# Minibinder replacements against a zinc ribbon domain-containing protein

The target was a zinc ribbon domain-containing protein from the Terrabacteria group.

Target sequence: MKRLYRYVGPHDLRRLLDQPTPRCCIERPHDVRAWLEQSHRPGTTLYQVTVTFIIDGDERLWIADQRSEHVVCARGQAIYAAGEITFWLHQTQVDICEISNQSTGYCPEPGSWAVVTAVLERIGLPHPATWTVAYLFRRCQACETINLIKDDWFECAVCGVPLSEHWNFE

Starting binder: RSSALRFRLSNGTVIDMDDVKTPEDLDRAKSLIRESYEEAVSETDDPAERARLERRHDQLIDMIEIFAKDYKFRGFLRAR

Structure prediction before any mutation:
């Protein structure tokens, strides 16, 4: 089952779409190394690098500098997945050592892993069996705060109102 | 107007994650959260309510650290 996530973060961050930061579509592992080597300054060691990622509506993997907003990486579009990837570059190898669904702009469910793993396997990127860190996002219906659910504690951290057990960013 | 990355605390203080750019900004935000928590605790003698307020405070501190990471300031968090 695939869910498209729309941008649900701060409205004013959409202005960054006027001059979007660079991104790269990854079709094979070499694309990662090529883009990262092109993007790094002389004197920087490229052994471990964290990037922003999204999976677009065509199931393509896009990566961008870790300081880029997910909404900018997605060019404002709805996406199947968003988060962070940490690559380990070693000799000719490109491995994924960390991957999360950390995106408060899109609040994707941990179940989006199904789309992520299918895309990574198609590309041929070695990766962990599942998220190395997974976040469960819920919007408080009283104060609208995005909450990260930890230890099954379904109360808003700001106002204390009970939170939905179901994803609620529609 | 919905802002998922602004936190209106019980004492009226607003934490805007756009203003959290350095480790010092994060420490300041945590201090504001603690101040709001201490004000709320001072207004009740109910032990159950005090425990709930403490749990909410601890969760909000954890959340703000994750949001700081998510906002592309990960470098300053590694220095801590």
């Amino acid at each position: 089952m695939k869910r498209l996530y729309r941008y649900v973060g701060p409205h004013d961050l959409r202005r960054l779409l006027d001059q979007p930061t660079p991104r790269c579509c990854i079709e094979r592992p070499h694309d990662v190394r090529a883009w990262l080597e092109q993007s790094h300054r002389p004197g920087t060691t490229l052994y471990q690098v964290t990037v922003t990622f999204i999976i677009d509506g065509d199931e393509r993997l896009w990566i961008a500098d870790q300081r880029s907003e997910h909404v900018v990486c997605a060019r404002g579009q709805a996406i199947y997945a968003a988060g962070e990837i940490t690559f380990w570059l070693h000799q000719t190898q490109v491995d994924i050592c960390e991957i999360s669904n950390q995106s408060t702009g899109y609040c994707p469910e941990p179940g989006s892993w199904a789309v992520v793993t299918a895309v990574l396997e198609r590309i041929g990127l070695p990766h962990p069996a599942t998220w190395t860190v997974a976040y469960l996002f819920r919007r408080c219906q009283a104060c609208e705060t995005i909450n990260l659910i930890k230890d099954d504690w379904f109360e808003c951290a700001v106002c204390g109102v009970p939170l939905s057990e179901h994803w609620n960013f529609e | 107007r919905s802002s998922a990355l602004r936190f209106r605390l019980s004492n009226g203080t607003v934490i805007d994650m756009d203003d959290v750019k350095t480790p010092e900004d994060l420490d300041r935000a945590k201090s504001l959260i603690r101040e709001s928590y201490e004000e709320a605790v001072s207004e009740t003698d109910d032990p159950a309510e005090r425990a709930r307020l403490e749990r909410r405070h601890d969760q909000l501190i954890d959340m703000i650290e994750i949001f700081a990471k998510d906002y592309k300031f990960r470098g300053f968090l590694r220095a801590r």

All structures and binding outcomes here were computed, and none was measured experimentally.

## Lys72→Leu

Lys72→Leu, in the binder's second helix, left predicted affinity about the same. Lysine had rested against target Arg67, whereas leucine found no lasting partner, suggesting that this contact mattered little. The starting binder remained the reference, the best design so far.

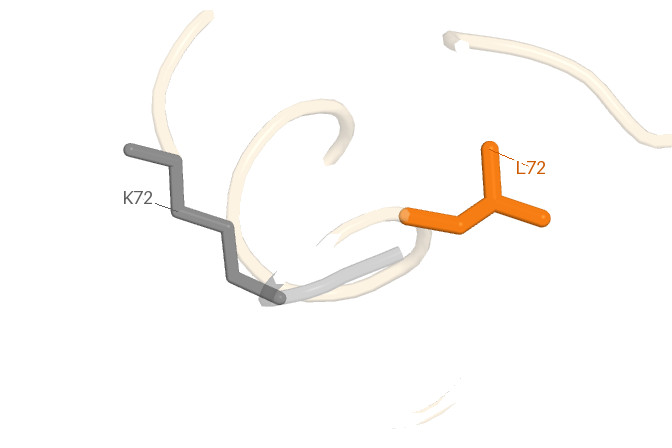
Lys72→Leu with the old binder overlaid on the new pose, old side chain gray and new orange; target residues, blue in other close-ups, were too distant to draw. In every panel, a dashed line is a polar contact in that particular model; the text goes by what most predictions agree on, which may be fewer bonds.

## Met63→Phe and Asp70→Tyr

With Met63→Phe and Asp70→Tyr in the second helix, the modelled interaction became far weaker. Methionine had packed against target Asn147, Leu148 and Ala157, and aspartate had hydrogen-bonded to target Thr104. Two aromatic rings may have been too bulky, but the variant could not be placed reliably enough to tell.

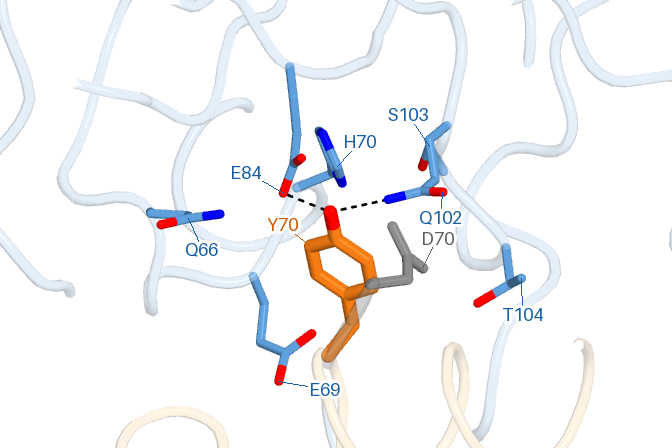
Asp70→Tyr with target Glu69, Glu84, Gln102 and Thr104.

## Phe7→Gly and Asp70→Arg

Pairing Phe7→Gly, in the first strand, with Asp70→Arg hardly changed predicted affinity. Glycine gave up the ring's packing against target Thr145 and Val158. Arginine lost the hydrogen bonds to target Thr104, but traded a like-charge approach to target Glu84 for a salt bridge with Glu69. The binder shifted, bringing its Leu5 onto target Val158, so gains may have offset losses.

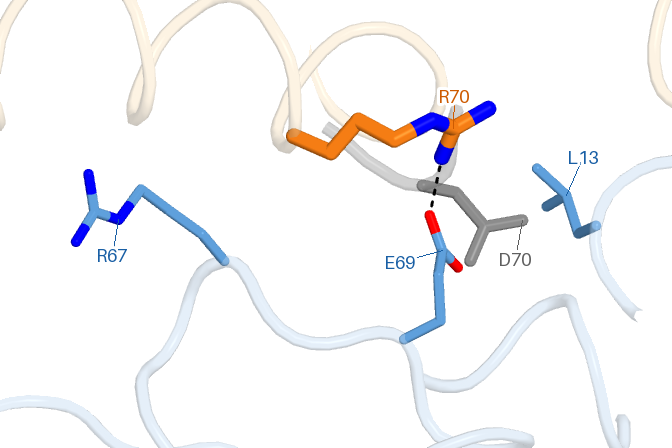
Asp70→Arg with target Leu13, Arg67 and Glu69, the old binder overlaid on the new pose.

## Arg6→Lys, Leu60→Phe and Phe67→Ile

The modelled interaction held steady with Arg6→Lys, Leu60→Phe and Phe67→Ile. Strand residue 6 only grazed target Thr145 in either form. On the binder's second helix, Phe60 packed more fully against target Ala157 and Val158, while Ile67 lost the contacts with target Thr104 and Ile146. These effects possibly cancelled.

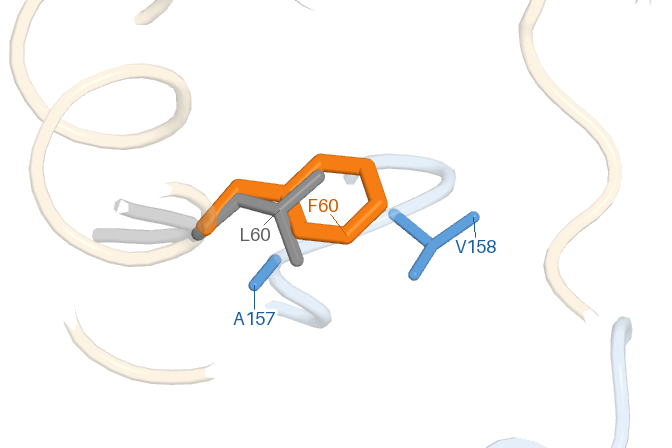
Leu60→Phe beside target Ala157 and Val158.

## Arg6→Asn

Arg6→Asn made no appreciable difference to predicted affinity. Both side chains merely brushed target Thr145, so neither length nor charge appeared important here.

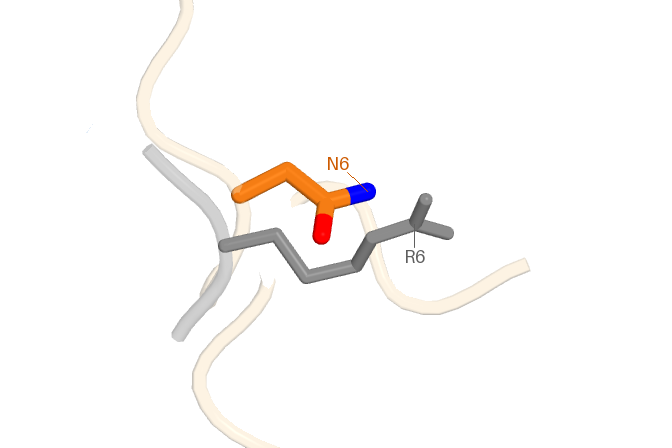
Arg6→Asn, with no target residue near enough to draw.

## Ala4→Phe

Ala4→Phe, in the binder's N-terminal loop, raised predicted affinity. Alanine had reached only target Ile146, while phenylalanine also covered Gly9, Pro10 and Thr145. The ring probably buried enough nonpolar surface to outweigh the lost contact between binder Leu5 and target Pro10. This variant became the reference.

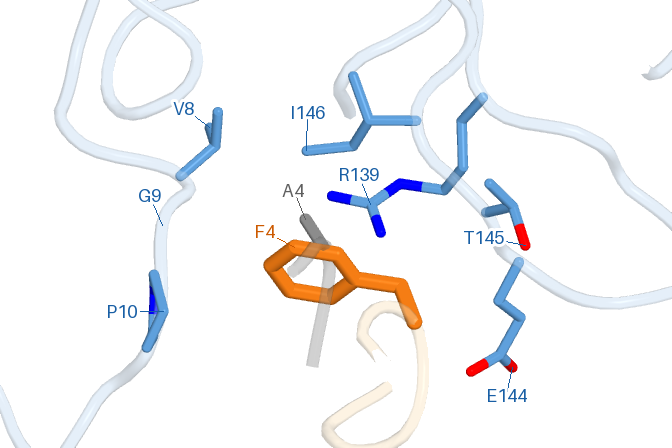
Ala4→Phe among target Gly9, Pro10, Thr145 and Ile146.

## Arg56→Lys

After Arg56→Lys in the second helix, the modelled interaction was about as strong as before. A hydrogen bond to the backbone of target Val158 gave way to packing against Ala157, apparently an even exchange. The replacement was not kept.

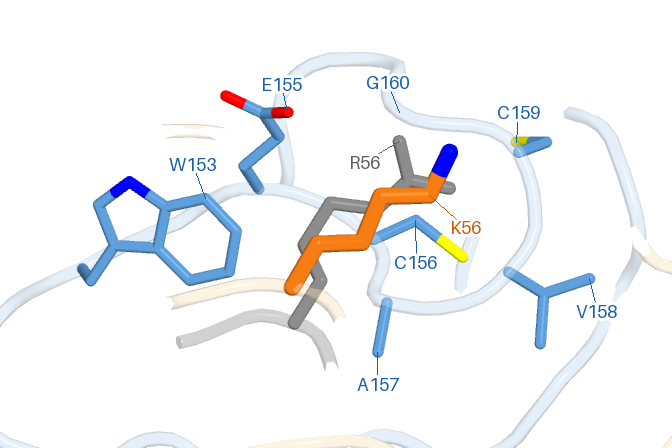
Arg56→Lys near target Trp153, Ala157 and Val158.

## Phe4→Tyr, Arg8→Ala and Leu60→Ala

With Phe4→Tyr, Arg8→Ala and Leu60→Ala, predicted affinity fell. Tyrosine retained target Gly9, Pro10 and Ile146 but lost Thr145. Binder residues 8 and 60 had only glancing contacts around target Ala157 and Val158, before and after. The added hydroxyl or either shortened side chain could have been responsible.

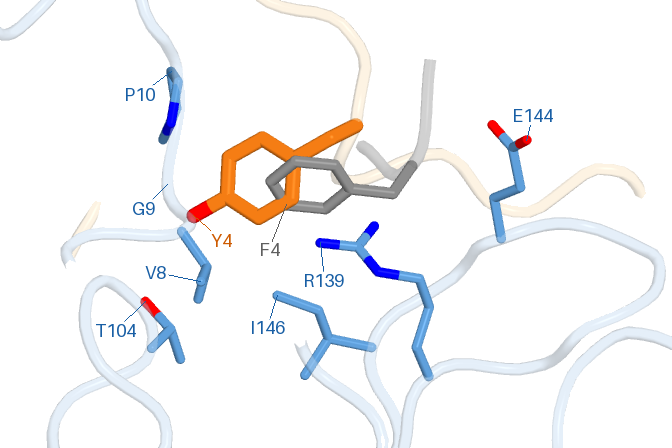
Phe4→Tyr with target Gly9, Pro10 and Ile146.

## Met63→Phe

On its own, Met63→Phe weakened the modelled interaction. The ring kept target Leu148 and reached Ile146, but lost Asn147 and Ala157, while binder Ile66 came away from target Leu148. New polar contacts elsewhere did not compensate. Flexible methionine probably followed this surface better than a rigid ring could.

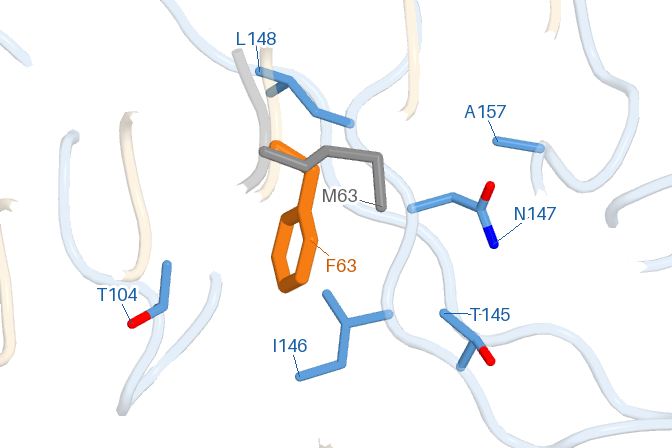
Met63→Phe with target Ile146, Asn147, Leu148 and Ala157.

## Arg52→His

Arg52→His, in the second helix, lowered predicted affinity. Both residues lay against target Trp153, but arginine's salt bridge with target Glu155 became a hydrogen bond. Histidine is shorter and mostly uncharged, which likely made it a poorer partner for the carboxylate.

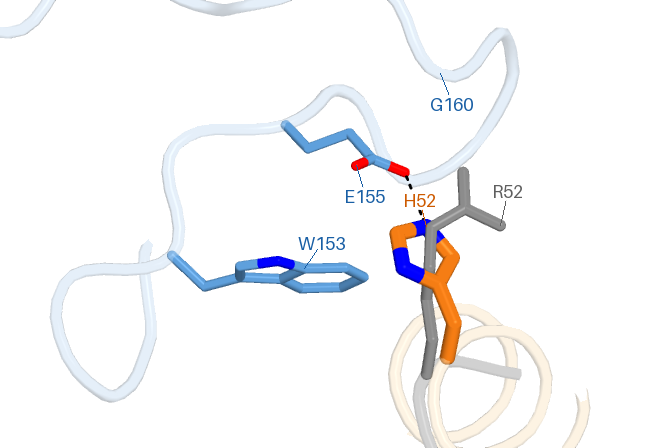
Arg52→His beside target Trp153 and Glu155.

## Lys69→His

Further along that helix, Lys69→His left the modelled interaction essentially unchanged. A salt bridge, this time with target Glu84, again became a hydrogen bond. Here the ring also gained packing against target Gln66, which may have made up the difference.

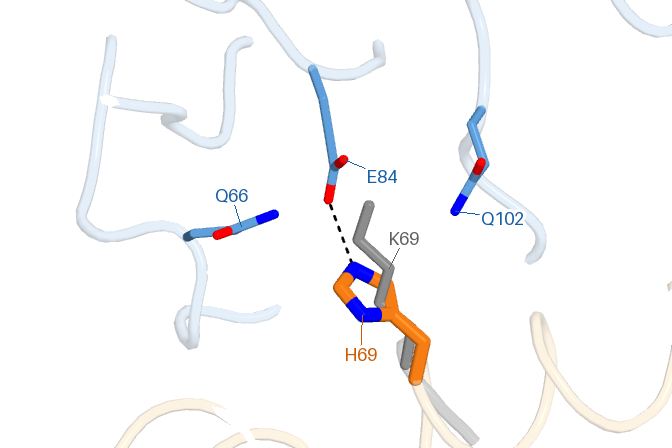
Lys69→His with target Gln66, Glu84 and Gln102.

## Met63→Val, Phe67→Leu and Asp70→Asn

Together, Met63→Val, Phe67→Leu and Asp70→Asn made the modelled interaction weaker. Valine no longer reached target Ala157, although leucine preserved the contacts with target Thr104 and Ile146. Asparagine removed the like charge near target Glu84 but lost the hydrogen bonds to Thr104. Reduced packing and lost bonds were both plausible causes.

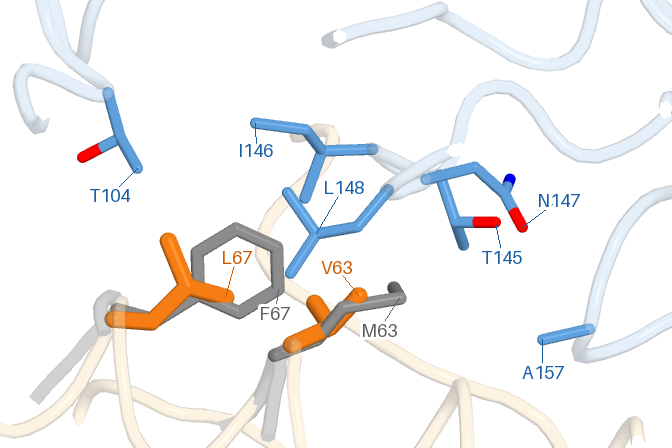
Met63→Val and Phe67→Leu with target Thr104, Ile146, Leu148 and Ala157.

## Arg1→Asn, Arg74→Tyr and Arg78→Glu

The loop replacements Arg1→Asn, Arg74→Tyr and Arg78→Glu had little effect on predicted affinity. Asparagine just skimmed target Glu144. Tyrosine lost arginine's hydrogen bonds to the target backbone at Gln66 and Ser68 and its salt bridge with Glu69, while glutamate let go of target Arg67. The contacts did not explain why these losses were tolerated.

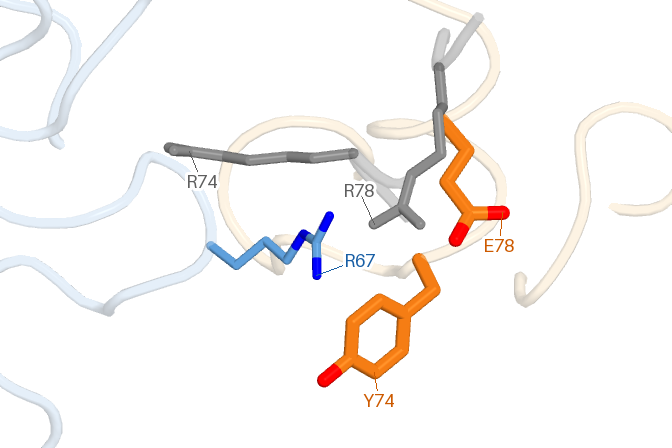
Arg74→Tyr and Arg78→Glu with target Arg67, the old binder overlaid on the new pose.

## Ser31→Ala, Arg56→Lys and Gln59→Arg

When Ser31→Ala, Arg56→Lys and Gln59→Arg were combined, predicted affinity rose. Binder Gln59 had simply rested on target Ala157. Arginine there added a salt bridge with target Asp151, packing against Trp153 and hydrogen bonds to the backbone of Trp153 and Glu155. Binder Lys56 also lay against target Trp153 and Ala157, while residue 31, in the first helix, stayed out of contact.

A long, positive hydrogen-bond donor plausibly suited this acidic target loop, and Arg56→Lys alone had been neutral, but no variant isolated Gln59→Arg. All three replacements entered the new reference.

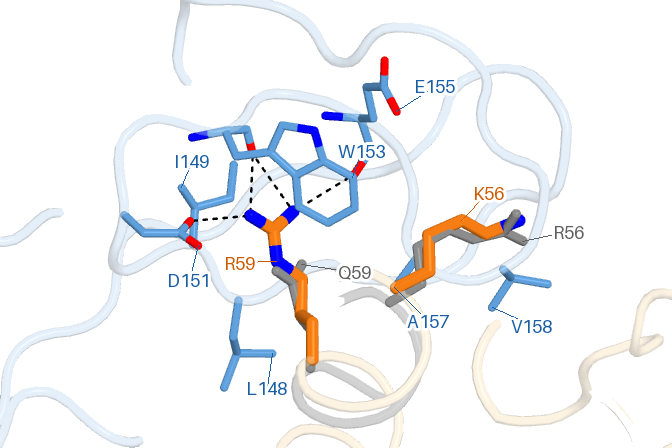
Gln59→Arg and Arg56→Lys with target Asp151, Trp153, Glu155 and Ala157.

## Arg1→Tyr, Tyr71→Met and Leu77→Lys

The variant carrying Arg1→Tyr, Tyr71→Met and Leu77→Lys had a weaker modelled interaction. Binder Tyr71, in the second helix, had packed against target Pro10 and Leu13 and hydrogen-bonded to Thr104, and methionine kept none of this. In the binder's loops, Tyr1 only brushed target His11 and Asp12, and residue 77 remained unengaged. Losing the ring at 71 may have mattered, but it was not tested alone.

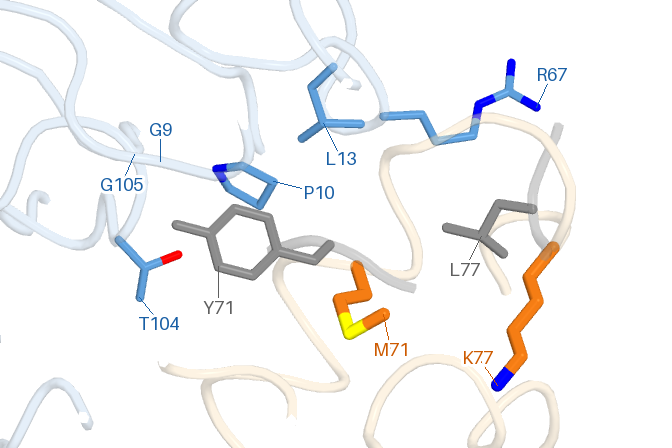
Tyr71→Met and Leu77→Lys with target Pro10, Leu13, Arg67 and Thr104.

## Ser2→Asp and Phe7→Trp

Ser2→Asp with Phe7→Trp strengthened the modelled interaction. The loop serine had no stable partner in the reference, whereas aspartate lay against target Pro10 and His11 and hydrogen-bonded to the His11 backbone. Tryptophan met the same target residues as phenylalanine, Thr145 and Val158, with a broader ring. Binder Leu5, Leu60 and Phe76 also gained packing, against target Pro10, Ala157 and Leu16 respectively. Either replacement could have helped, and both were carried forward.

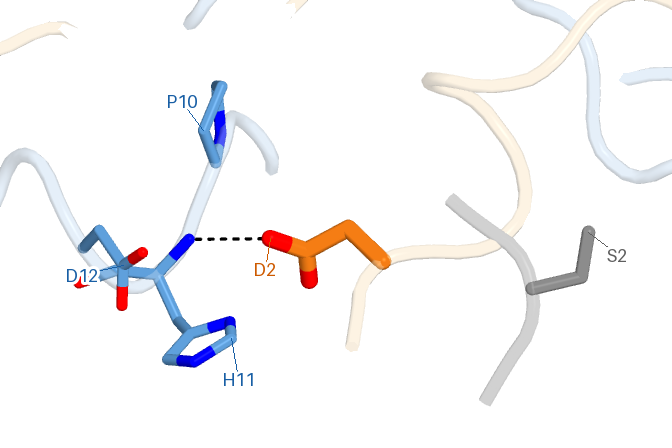
Ser2→Asp with target Pro10, His11 and Asp12, the old binder overlaid on the new pose.

## Lys56→Phe and Met63→Phe

With Lys56→Phe and Met63→Phe, predicted affinity fell sharply. Binder Phe56 kept lysine's packing partners and added target Glu155, but removed a positive charge beside the acidic loop. Binder residue 63 traded target Ala157 for Leu148, and binder Arg59 lost its salt bridge with target Asp151. Met63→Phe had already been unfavorable alone, and the second ring may have deepened the loss.

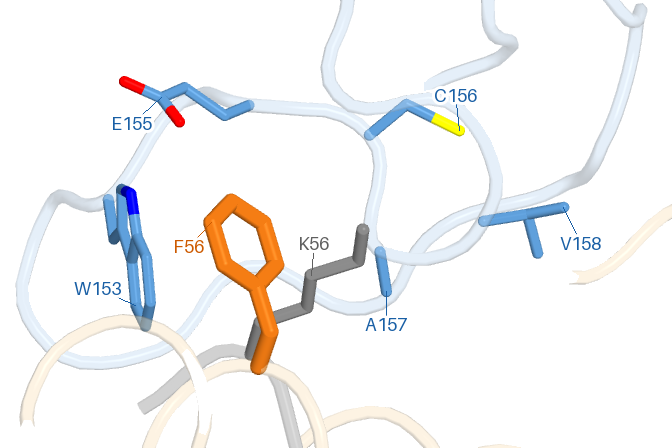
Lys56→Phe beside target Trp153, Glu155 and Ala157.

## Ala79→Trp

Ala79→Trp, in the binder's C-terminal loop, left predicted affinity much as it was. Neither residue held a contact with the target, so the added bulk apparently had nothing to pack against. The reference was retained.

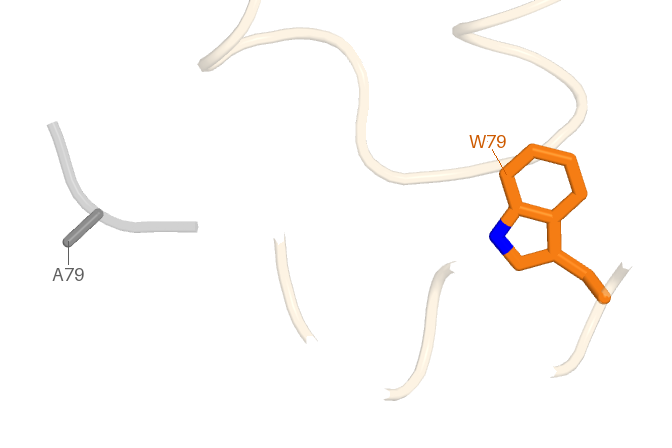
Ala79→Trp, the old binder overlaid on the new pose, with no target residue near enough to draw.

## The final design and what the target favored

The best design carried Ser2→Asp, Ala4→Phe, Phe7→Trp, Ser31→Ala, Arg56→Lys and Gln59→Arg. Its interface was modelled with confidence, and its predicted affinity was far above that of the starting binder.

Final binder: RDSFLRWRLSNGTVIDMDDVKTPEDLDRAKALIRESYEEAVSETDDPAERARLERKHDRLIDMIEIFAKDYKFRGFLRAR

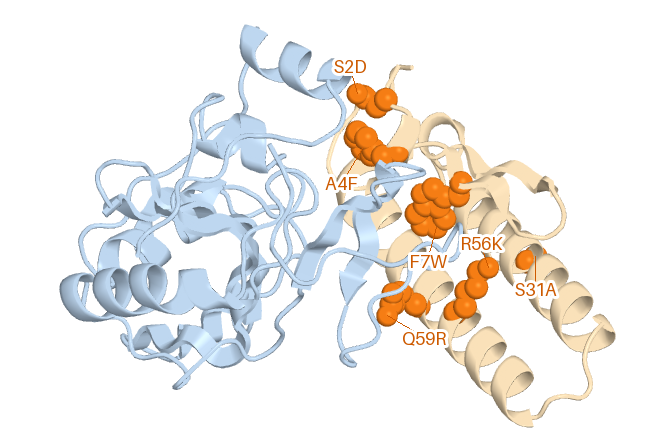
The final complex, target pale blue and binder pale orange, with side chains that differed from the start as orange spheres.

The predictions favored nonpolar packing along the target's strand from Thr145 to Leu148 and its neighboring loops. Phenylalanine at binder position 4, bridging target Pro10 and Ile146, gave the only gain traced to a single replacement. Asp2 and Trp7 improved this end of the binder as a pair. On the second helix, position 63 did best with flexible methionine, while the hydrophobic Leu60, Ile66 and Phe67 extended the packing.

Beside target Asp151, Trp153 and Glu155, the predictions favored long, positive binder side chains: arginine at 52, arginine or lysine at 56, and probably arginine at 59. On less direct evidence, they also supported keeping binder Asp70, hydrogen-bonded to target Thr104, and the aromatic Tyr71 against target Pro10.

The clearest replacements to avoid were Met63→Phe and Arg52→His. Aromatic rings at binder positions 56 and 70 were suspect, though tried only alongside Met63→Phe. Replacements at the peripheral positions 6, 72 and 79 offered no predicted gain.